The target was a bacterial thioesterase with this sequence: MSAPRHTDDASRTPQPAQPRQAGQAGQAGQLPVLNYLKRQLDGTLRGDETIHMRYPTAISQFLGFHIMEVGEALAVVELCTHTDIHGNQQGTVHGGLLCELADAAIGTAHSTLMADGETFTTIDLKATFLRPVWEARLLAHAWATHRGRTVSHYQCDIKREDGKVVARVDSAVMTLRGDSARGR

The starting minibinder had this sequence: GKILSQTMVRLGVEVIVEAAGRHYLINIVMEPEGNQRRVQVFVYRYDPEIDDSDDTAIYETKAFYVKGTLDEVAEKGLEAAEVALDKAIAIEAQ

Predicted complex (target, then binder):
């Protein structure tokens, strides 16, 4: 969905792009990821508050994933499934989509631990599919089972509205710093 | 009934009970909804030999909303679960 560009005040002049400041002077408005996401969820995010990472991610926006809750190394992400959009050759929701939902939840959870200049990449992702899905509201709950300086481990349970687990996903994630974080 | 296991996670409480000569799984769902939790209780027939339940609930409550800590929300869910279990037993006795 494309929202029209909001023009708040016709009397304001457009500001030119500001050059990067020398030194460490005020990076006001940049928030830790967890604080930013919590304010986004509760509607208290101010217009000058920013973040180094993109939220929502492009693929989450395309697939209709919605963050419902965040905490330290923790996230809950929603997807409402439709077989006409998400179905496999047999008419149930494709397992790869459930993997992407879990990866989005795990990535969101891990991003709450990232400091400025840090990013991360997934090392592995293993899914066990326990129940087929057709038309459902799914909640993916991701949390850290081990927090390392470089490698962290996550579990994600994807649940139906009635609490039944449809998939379990385990993942290892690597935190990248300095030159390793460049370009990510 | 006799509680055989109870497990709490962020999205709910799972309880396995023996009652009226049968086994039941009770899912107390506690989903985030703004600054509160949407709570709903589902009761299933449970088969301990396969460690799984029927896919369709015998009984489910209407959703209700609770503000509080996860423990406080779970307490309200457990109160509702006692009533839901009695209703499920009555349905199966019929």
């Amino acid at each position: 969905m494309s929202a029209p560009r909001h023009t708040d005040d016709a009397s304001r002049t457009p500001q030119p792009a500001q050059p990067r400041q020398a030194g460490q002077a005020g990076q006001a408005g940049q928030l830790p990821v967890l604080n930013y996401l919590k304010r986004q969820l509760d509607g208290t995010l101010r217009g000058d508050e920013t973040i180094h990472m993109r939220y929502p991610t492009a693929i989450s926006q395309f697939l209709g994933f919605h963050i419902m809750e965040v905490g330290e190394a923790l996230a809950v992400v929603e997807l409402c499934t439709h077989t006409d959009i998400h179905g496999n050759q047999q008419g149930t929701v494709h397992g790869g989509l459930l993997c992407e939902l879990a990866d989005a939840a795990i990535g969101t959870a891990h991003s709450t631990l990232m400091a400025d200049g840090e990013t991360f990449t997934t090392i592995d992702l293993k899914a066990t599919f326990l129940r087929p899905v057709w038309e459902a509201r799914l909640l993916a709950h991701a949390w850290a089972t081990h927090r390392g300086r470089t490698v962290s481990h996550y579990q994600c349970d994807i649940k139906r509205e009635d609490g039944k687990v449809v998939a379990r996903v385990d993942s290892a994630v690597m935190t990248l710093r300095g030159d390793s974080a460049r370009g990510r | 009934g006799k509680i055989l296991s109870q497990t709490m996670v962020r999205l709910g409480v799972e309880v396995i009970v023996e009652a009226a000569g049968r086994h039941y799984l009770i899912n107390i769902v506690m989903e985030p909804e703004g600054n509160q939790r949407r709570v709903q209780v589902f009761v299933y027939r449970y088969d301990p030999e396969i460690d799984d339940s029927d896919d369709t609930a015998i009984y489910e409550t209407k959703a209700f909303y609770v503000k509080g800590t996860l423990d406080e929300v779970a307490e309200k869910g457990l109160e509702a679960a006692e009533v839901a279990l009695d209703k499920a037993i009555a349905i199966e006795a019929q």

All structures and binding changes described here were predicted by a model, and none was measured.

The first design carried P32K, which improved predicted affinity over the starting binder. In the binder's third strand, Pro32 had rested against target Met68 and Glu69, whereas lysine touched only Glu69. Nearby, binder Arg10 lost its salt bridge to Glu69 and met target Trp143, and binder Leu11 traded target Val76 and His141 for Glu69 and Leu74. A positive charge near the glutamate, or removal of proline from a strand, may have helped. This design became the incumbent.

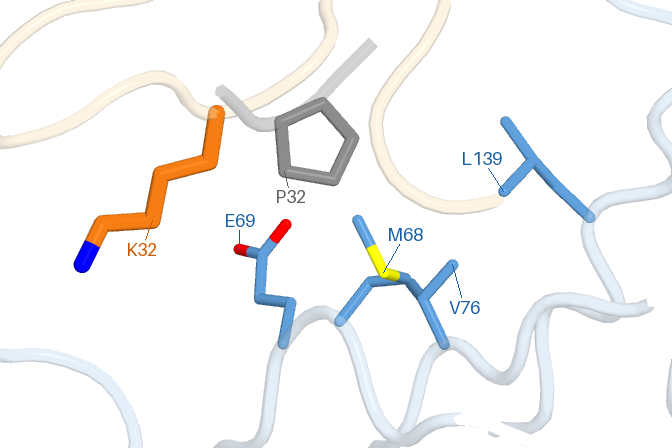
P32K is shown with target Met68, Glu69, Val76 and Leu139, with the old side chain in gray, the new one in orange and target residues in blue. These views use one predicted model apiece and draw its polar contacts as dashes; only those that persist from model to model count as bonds in the text.

The R37K variant was predicted to bind less tightly than the incumbent. Arg37, in the binder's fourth strand, had formed a salt bridge with target Glu69. With lysine, the model could not place the binder reliably, suggesting that positive charge alone did not replace arginine's reach and broad hydrogen-bonding tip. Arginine stayed.

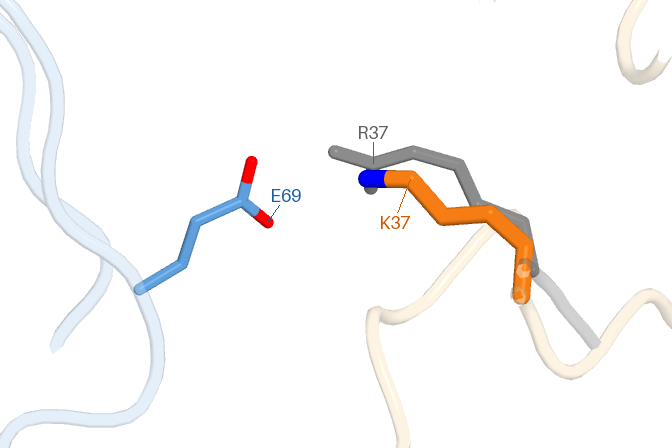
R37K is shown beside target Glu69.

The predicted binding outcome for F42V, set against the incumbent, was a large loss. Phe42, also in the binder's fourth strand, had lain against target Asp162, and the valine design had no dependable binding position. The smaller side chain probably left space that the ring had filled. The edit was dropped.

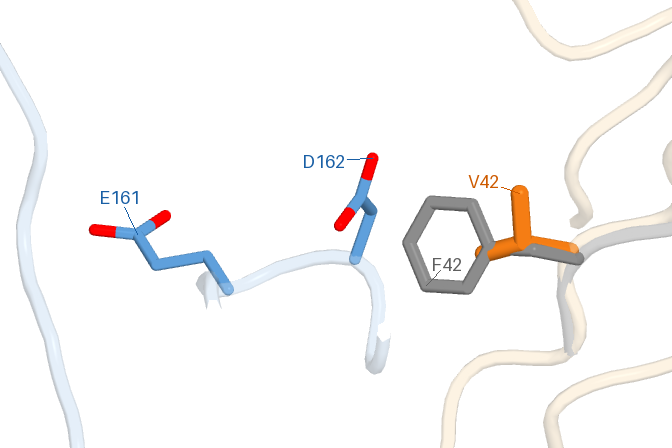
F42V is shown with target Glu161 and Asp162.

With V9D, predicted affinity improved greatly over the incumbent. Val9, in the binder's first strand, had hydrogen-bonded to target Lys159 through its backbone. Aspartate instead formed a salt bridge with that lysine and leaned on target His141, apparently outweighing the nearby like charge of target Asp157. Binder Leu11 also moved onto target Val76 and Leu139, while binder Arg10 left Trp143 for Glu69. The incumbent now held P32K and V9D.

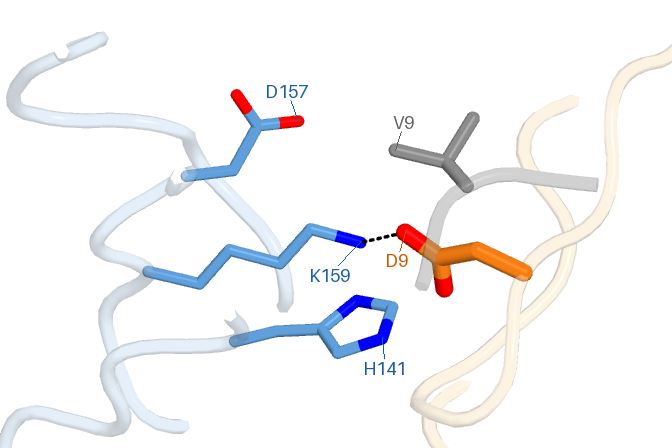
V9D is shown among target His141, Asp157 and Lys159.

The F42W variant was expected to bind about as tightly as the incumbent. Tryptophan preserved the contact with target Asp162 and extended to Glu161. There seemed to be room for a larger aromatic ring but no clear reward for it, so the binder kept Phe42.

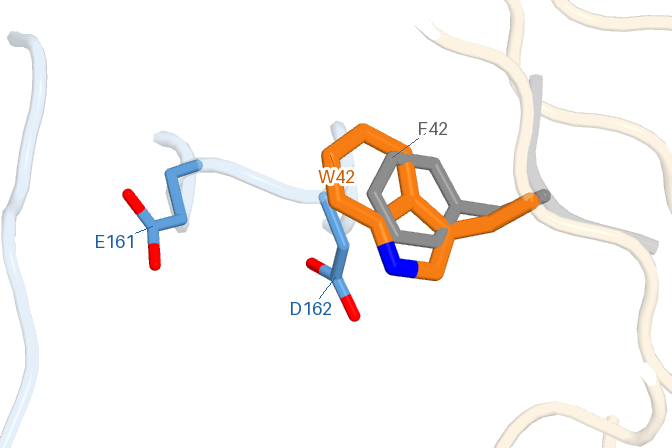
F42W is shown next to target Glu161 and Asp162.

For D9Y, the computed binding outcome relative to the incumbent was a loss. Tyrosine lay against target Lys159 and hydrogen-bonded to it, but gave up the salt bridge and the contact with target His141. The binder shifted, and its Leu11 came away from Lys159. A neutral hydrogen bond appeared to be a poor substitute for the charge pair, and Asp9 remained.

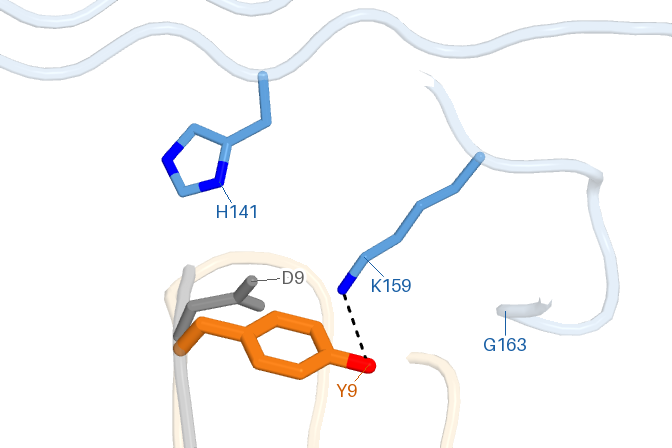
D9Y is shown with target His141, Lys159 and Gly163, with the old binder overlaid on the new pose.

With R37A, predicted affinity fell far below that of the incumbent. Alanine removed the side chain that had bridged to target Glu69, and the model found no convincing arrangement of the complex. Together with the lysine result, this pointed to binder Arg37 as an anchor, and it was kept.

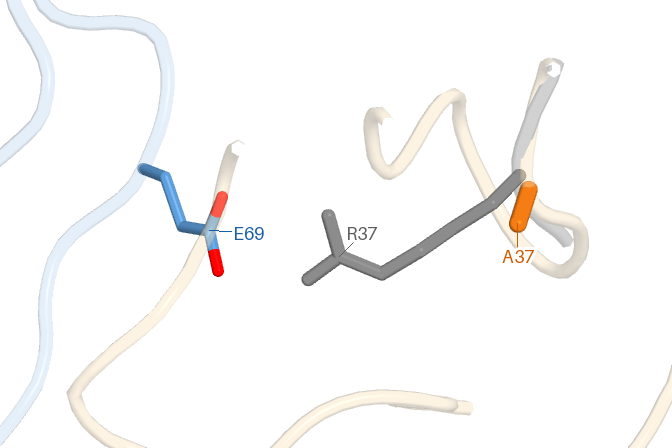
R37A is shown near target Glu69, with the variant overlaid on the earlier design's pose.

The F42Y variant was modelled as binding about as tightly as the incumbent. Tyrosine sat against target Asp162 as phenylalanine had, and its hydroxyl found no new partner. With all three aromatics comparable and valine far behind, a bulky ring seemed to be what mattered. The incumbent was unchanged.

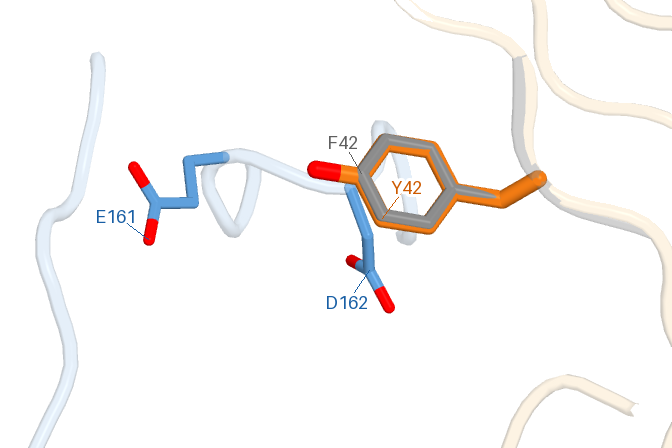
F42Y is shown with target Glu161 and Asp162, with the old binder superimposed on the new pose.

The predicted binding outcome for D9P was a loss against the incumbent. Proline made no lasting contact with the target, forfeiting the bridge to Lys159, and binder Leu11 slipped from target Leu139 and Lys159 toward Leu74. Proline may also have distorted the strand, but like valine and tyrosine it lacked aspartate's charge. The edit was set aside.

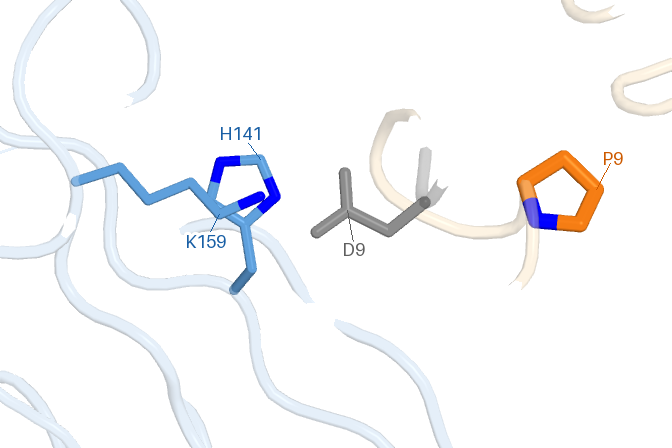
D9P is shown beside target His141 and Lys159.

With V29N, computed affinity diminished sharply versus the incumbent. Asparagine, in the binder's third strand, maintained valine's contact with target Asp162 and added a hydrogen bond to the backbone of target Glu161, so the contacts did not explain the drop. The cost of burying a polar amide, or the loss of a strand-favoring residue, could have been responsible. Valine stayed.

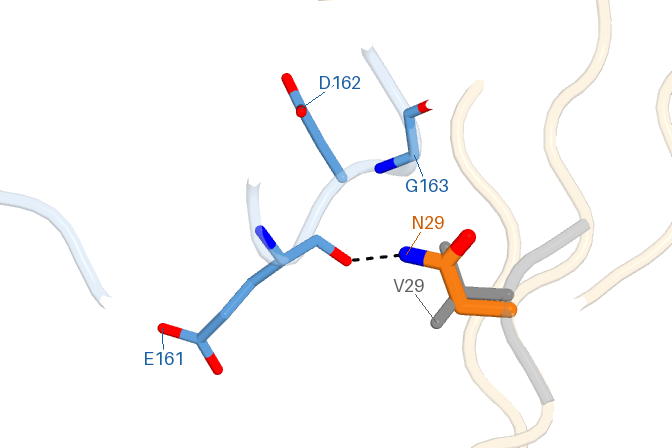
V29N is shown with target Glu161, Asp162 and Gly163.

The L25Q variant was predicted to bind more tightly than the incumbent. Leu25, in the binder's third strand, had pressed against target Lys164, which glutamine only grazed. No new contact accounted for the gain, though a polar side chain may have suited the charged surroundings better. L25Q joined P32K and V9D in the incumbent.

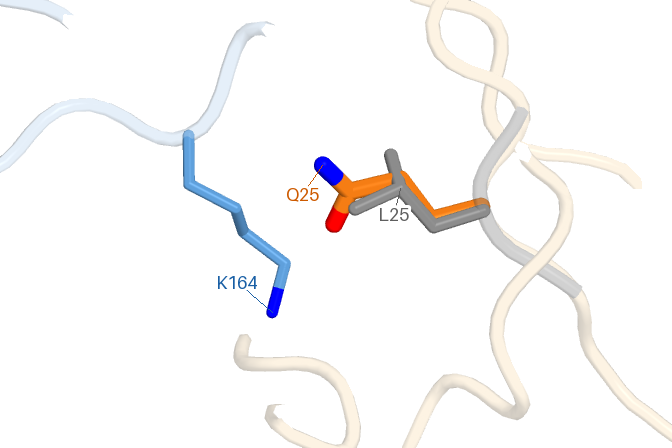
L25Q is shown next to target Lys164.

For E31W, the predicted binding outcome against the incumbent was a wash. Glu31, in the binder's third strand, had formed a salt bridge with target Arg137 and touched Leu139. Tryptophan spread across both and reached target Lys159, Arg160 and Glu161, while the binder shifted and its Glu33 took over the bridge. The broader contact brought no clear benefit, and the edit was not carried forward.

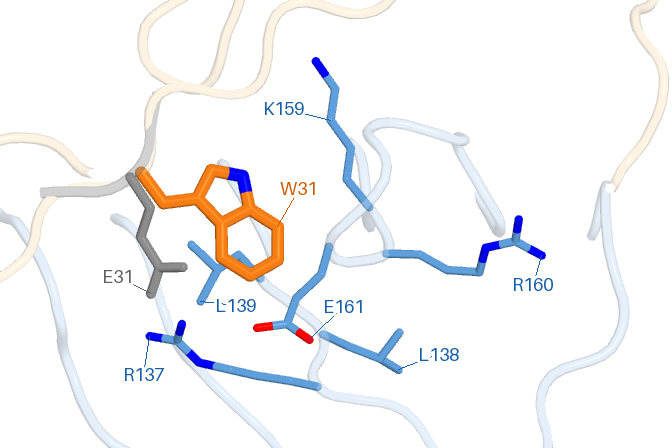
E31W is shown with target Arg137, Leu139, Lys159, Arg160 and Glu161, with the old binder overlaid on the new pose.

With N27Y, modelled affinity dropped far below the incumbent's. Asn27, in the binder's third strand, had hydrogen-bonded to the backbone of target Asp162. Tyrosine touched target Asp162 and Gly163 but bonded to Lys159 instead, and the binder moved, taking its Leu11 off that lysine. The ring was probably too large to reproduce the short amide's fit against the target loop, so asparagine was retained.

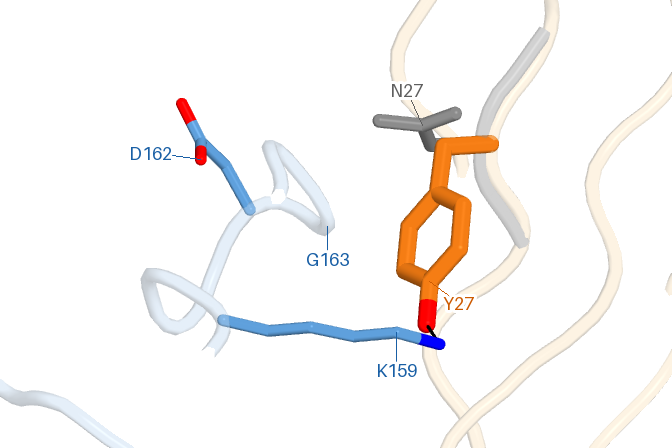
N27Y is shown with target Lys159, Asp162 and Gly163, with the old binder superimposed on the new pose.

The S53T variant was expected to bind less tightly than the incumbent. At this position in the binder's fifth strand, both serine and threonine hydrogen-bonded to target Lys164, but with threonine, binder Asp55 lost its salt bridge to target Arg131. The added methyl group may have disturbed the adjoining loop. Serine stayed.

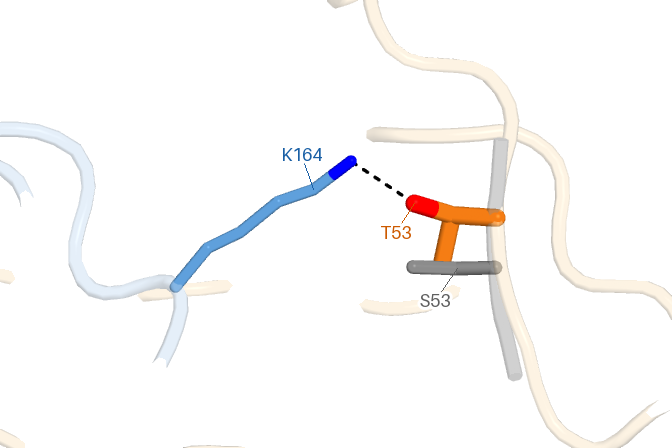
S53T is shown beside target Lys164.

The computed binding outcome for E31P, compared with the incumbent, was a wash. Proline still touched target Leu139, and binder Glu33 again took over the bridge to target Arg137, although binder Leu11 lost contact with target Lys159. That substitute bridge may explain why both proline and tryptophan were tolerated. The incumbent kept Glu31.

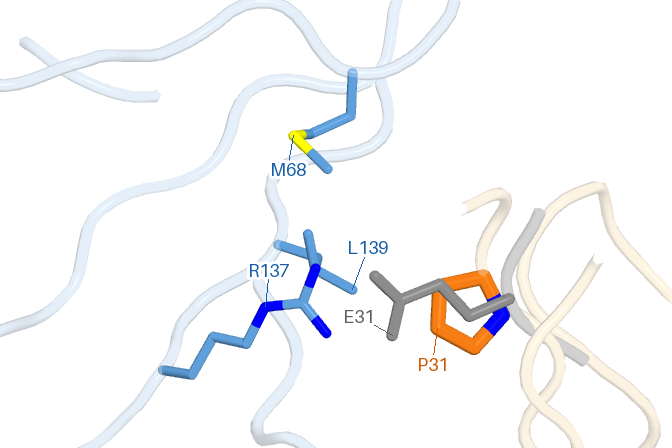
E31P is shown with target Met68, Arg137 and Leu139.

With L11P, predicted affinity diminished greatly versus the incumbent. From a binder loop, Leu11 had covered target Val76, Leu139, His141 and Lys159, whereas proline reached only Val76 and His141. Binder Arg10 also lost its salt bridge to target Glu69, turning to His141 and Trp143. A shorter side chain and a constrained backbone probably both contributed, and the edit was dropped.

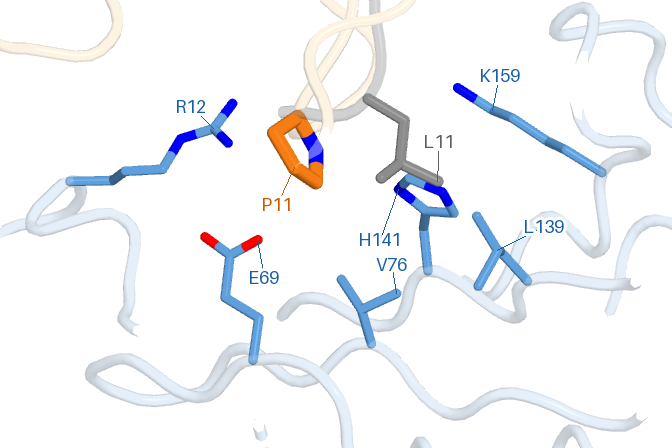
L11P is shown among target Glu69, Val76, Leu139, His141 and Lys159.

The best design overall combined V9D, L25Q and P32K. It had a confidently modelled interface and was predicted to bind far better than the starting binder, with this sequence: GKILSQTMDRLGVEVIVEAAGRHYQINIVMEKEGNQRRVQVFVYRYDPEIDDSDDTAIYETKAFYVKGTLDEVAEKGLEAAEVALDKAIAIEAQ

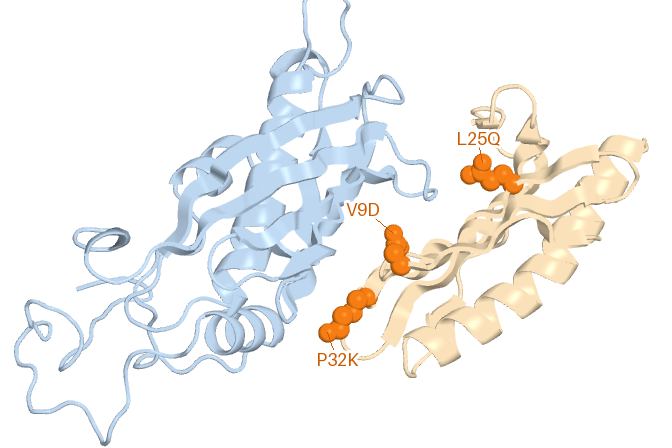
The final complex is shown with the target in pale blue, the binder in pale orange and the side chains that differ from the start as orange spheres.

The predictions favored a binder that paired with the charges on the target's strands and fitted closely around the loop containing target Asp162. On the strands, that meant aspartate at binder position 9 for target Lys159, arginine at 37 for target Glu69, and leucine at 11 for the patch around target Val76 and Leu139. Lysine was preferred to proline at binder position 32, also beside Glu69. At the loop, the favored binder residues were asparagine at 27 for a backbone hydrogen bond, valine at 29 and an aromatic at 42, with glutamine at 25 and serine at 53 near target Lys164.

Binder position 31 was permissive, at least with Glu33 nearby. Binder Arg10, Tyr44, Asp52, Asp54 and Asp55 supplied further polar contacts but were never edited, so their importance remained untested. The predictions argued against proline at 9 or 11, loss of the negative charge at 9, a bulky ring at 27, a polar amide at 29 and a small side chain at 42, and even against the conservative edits R37K and S53T.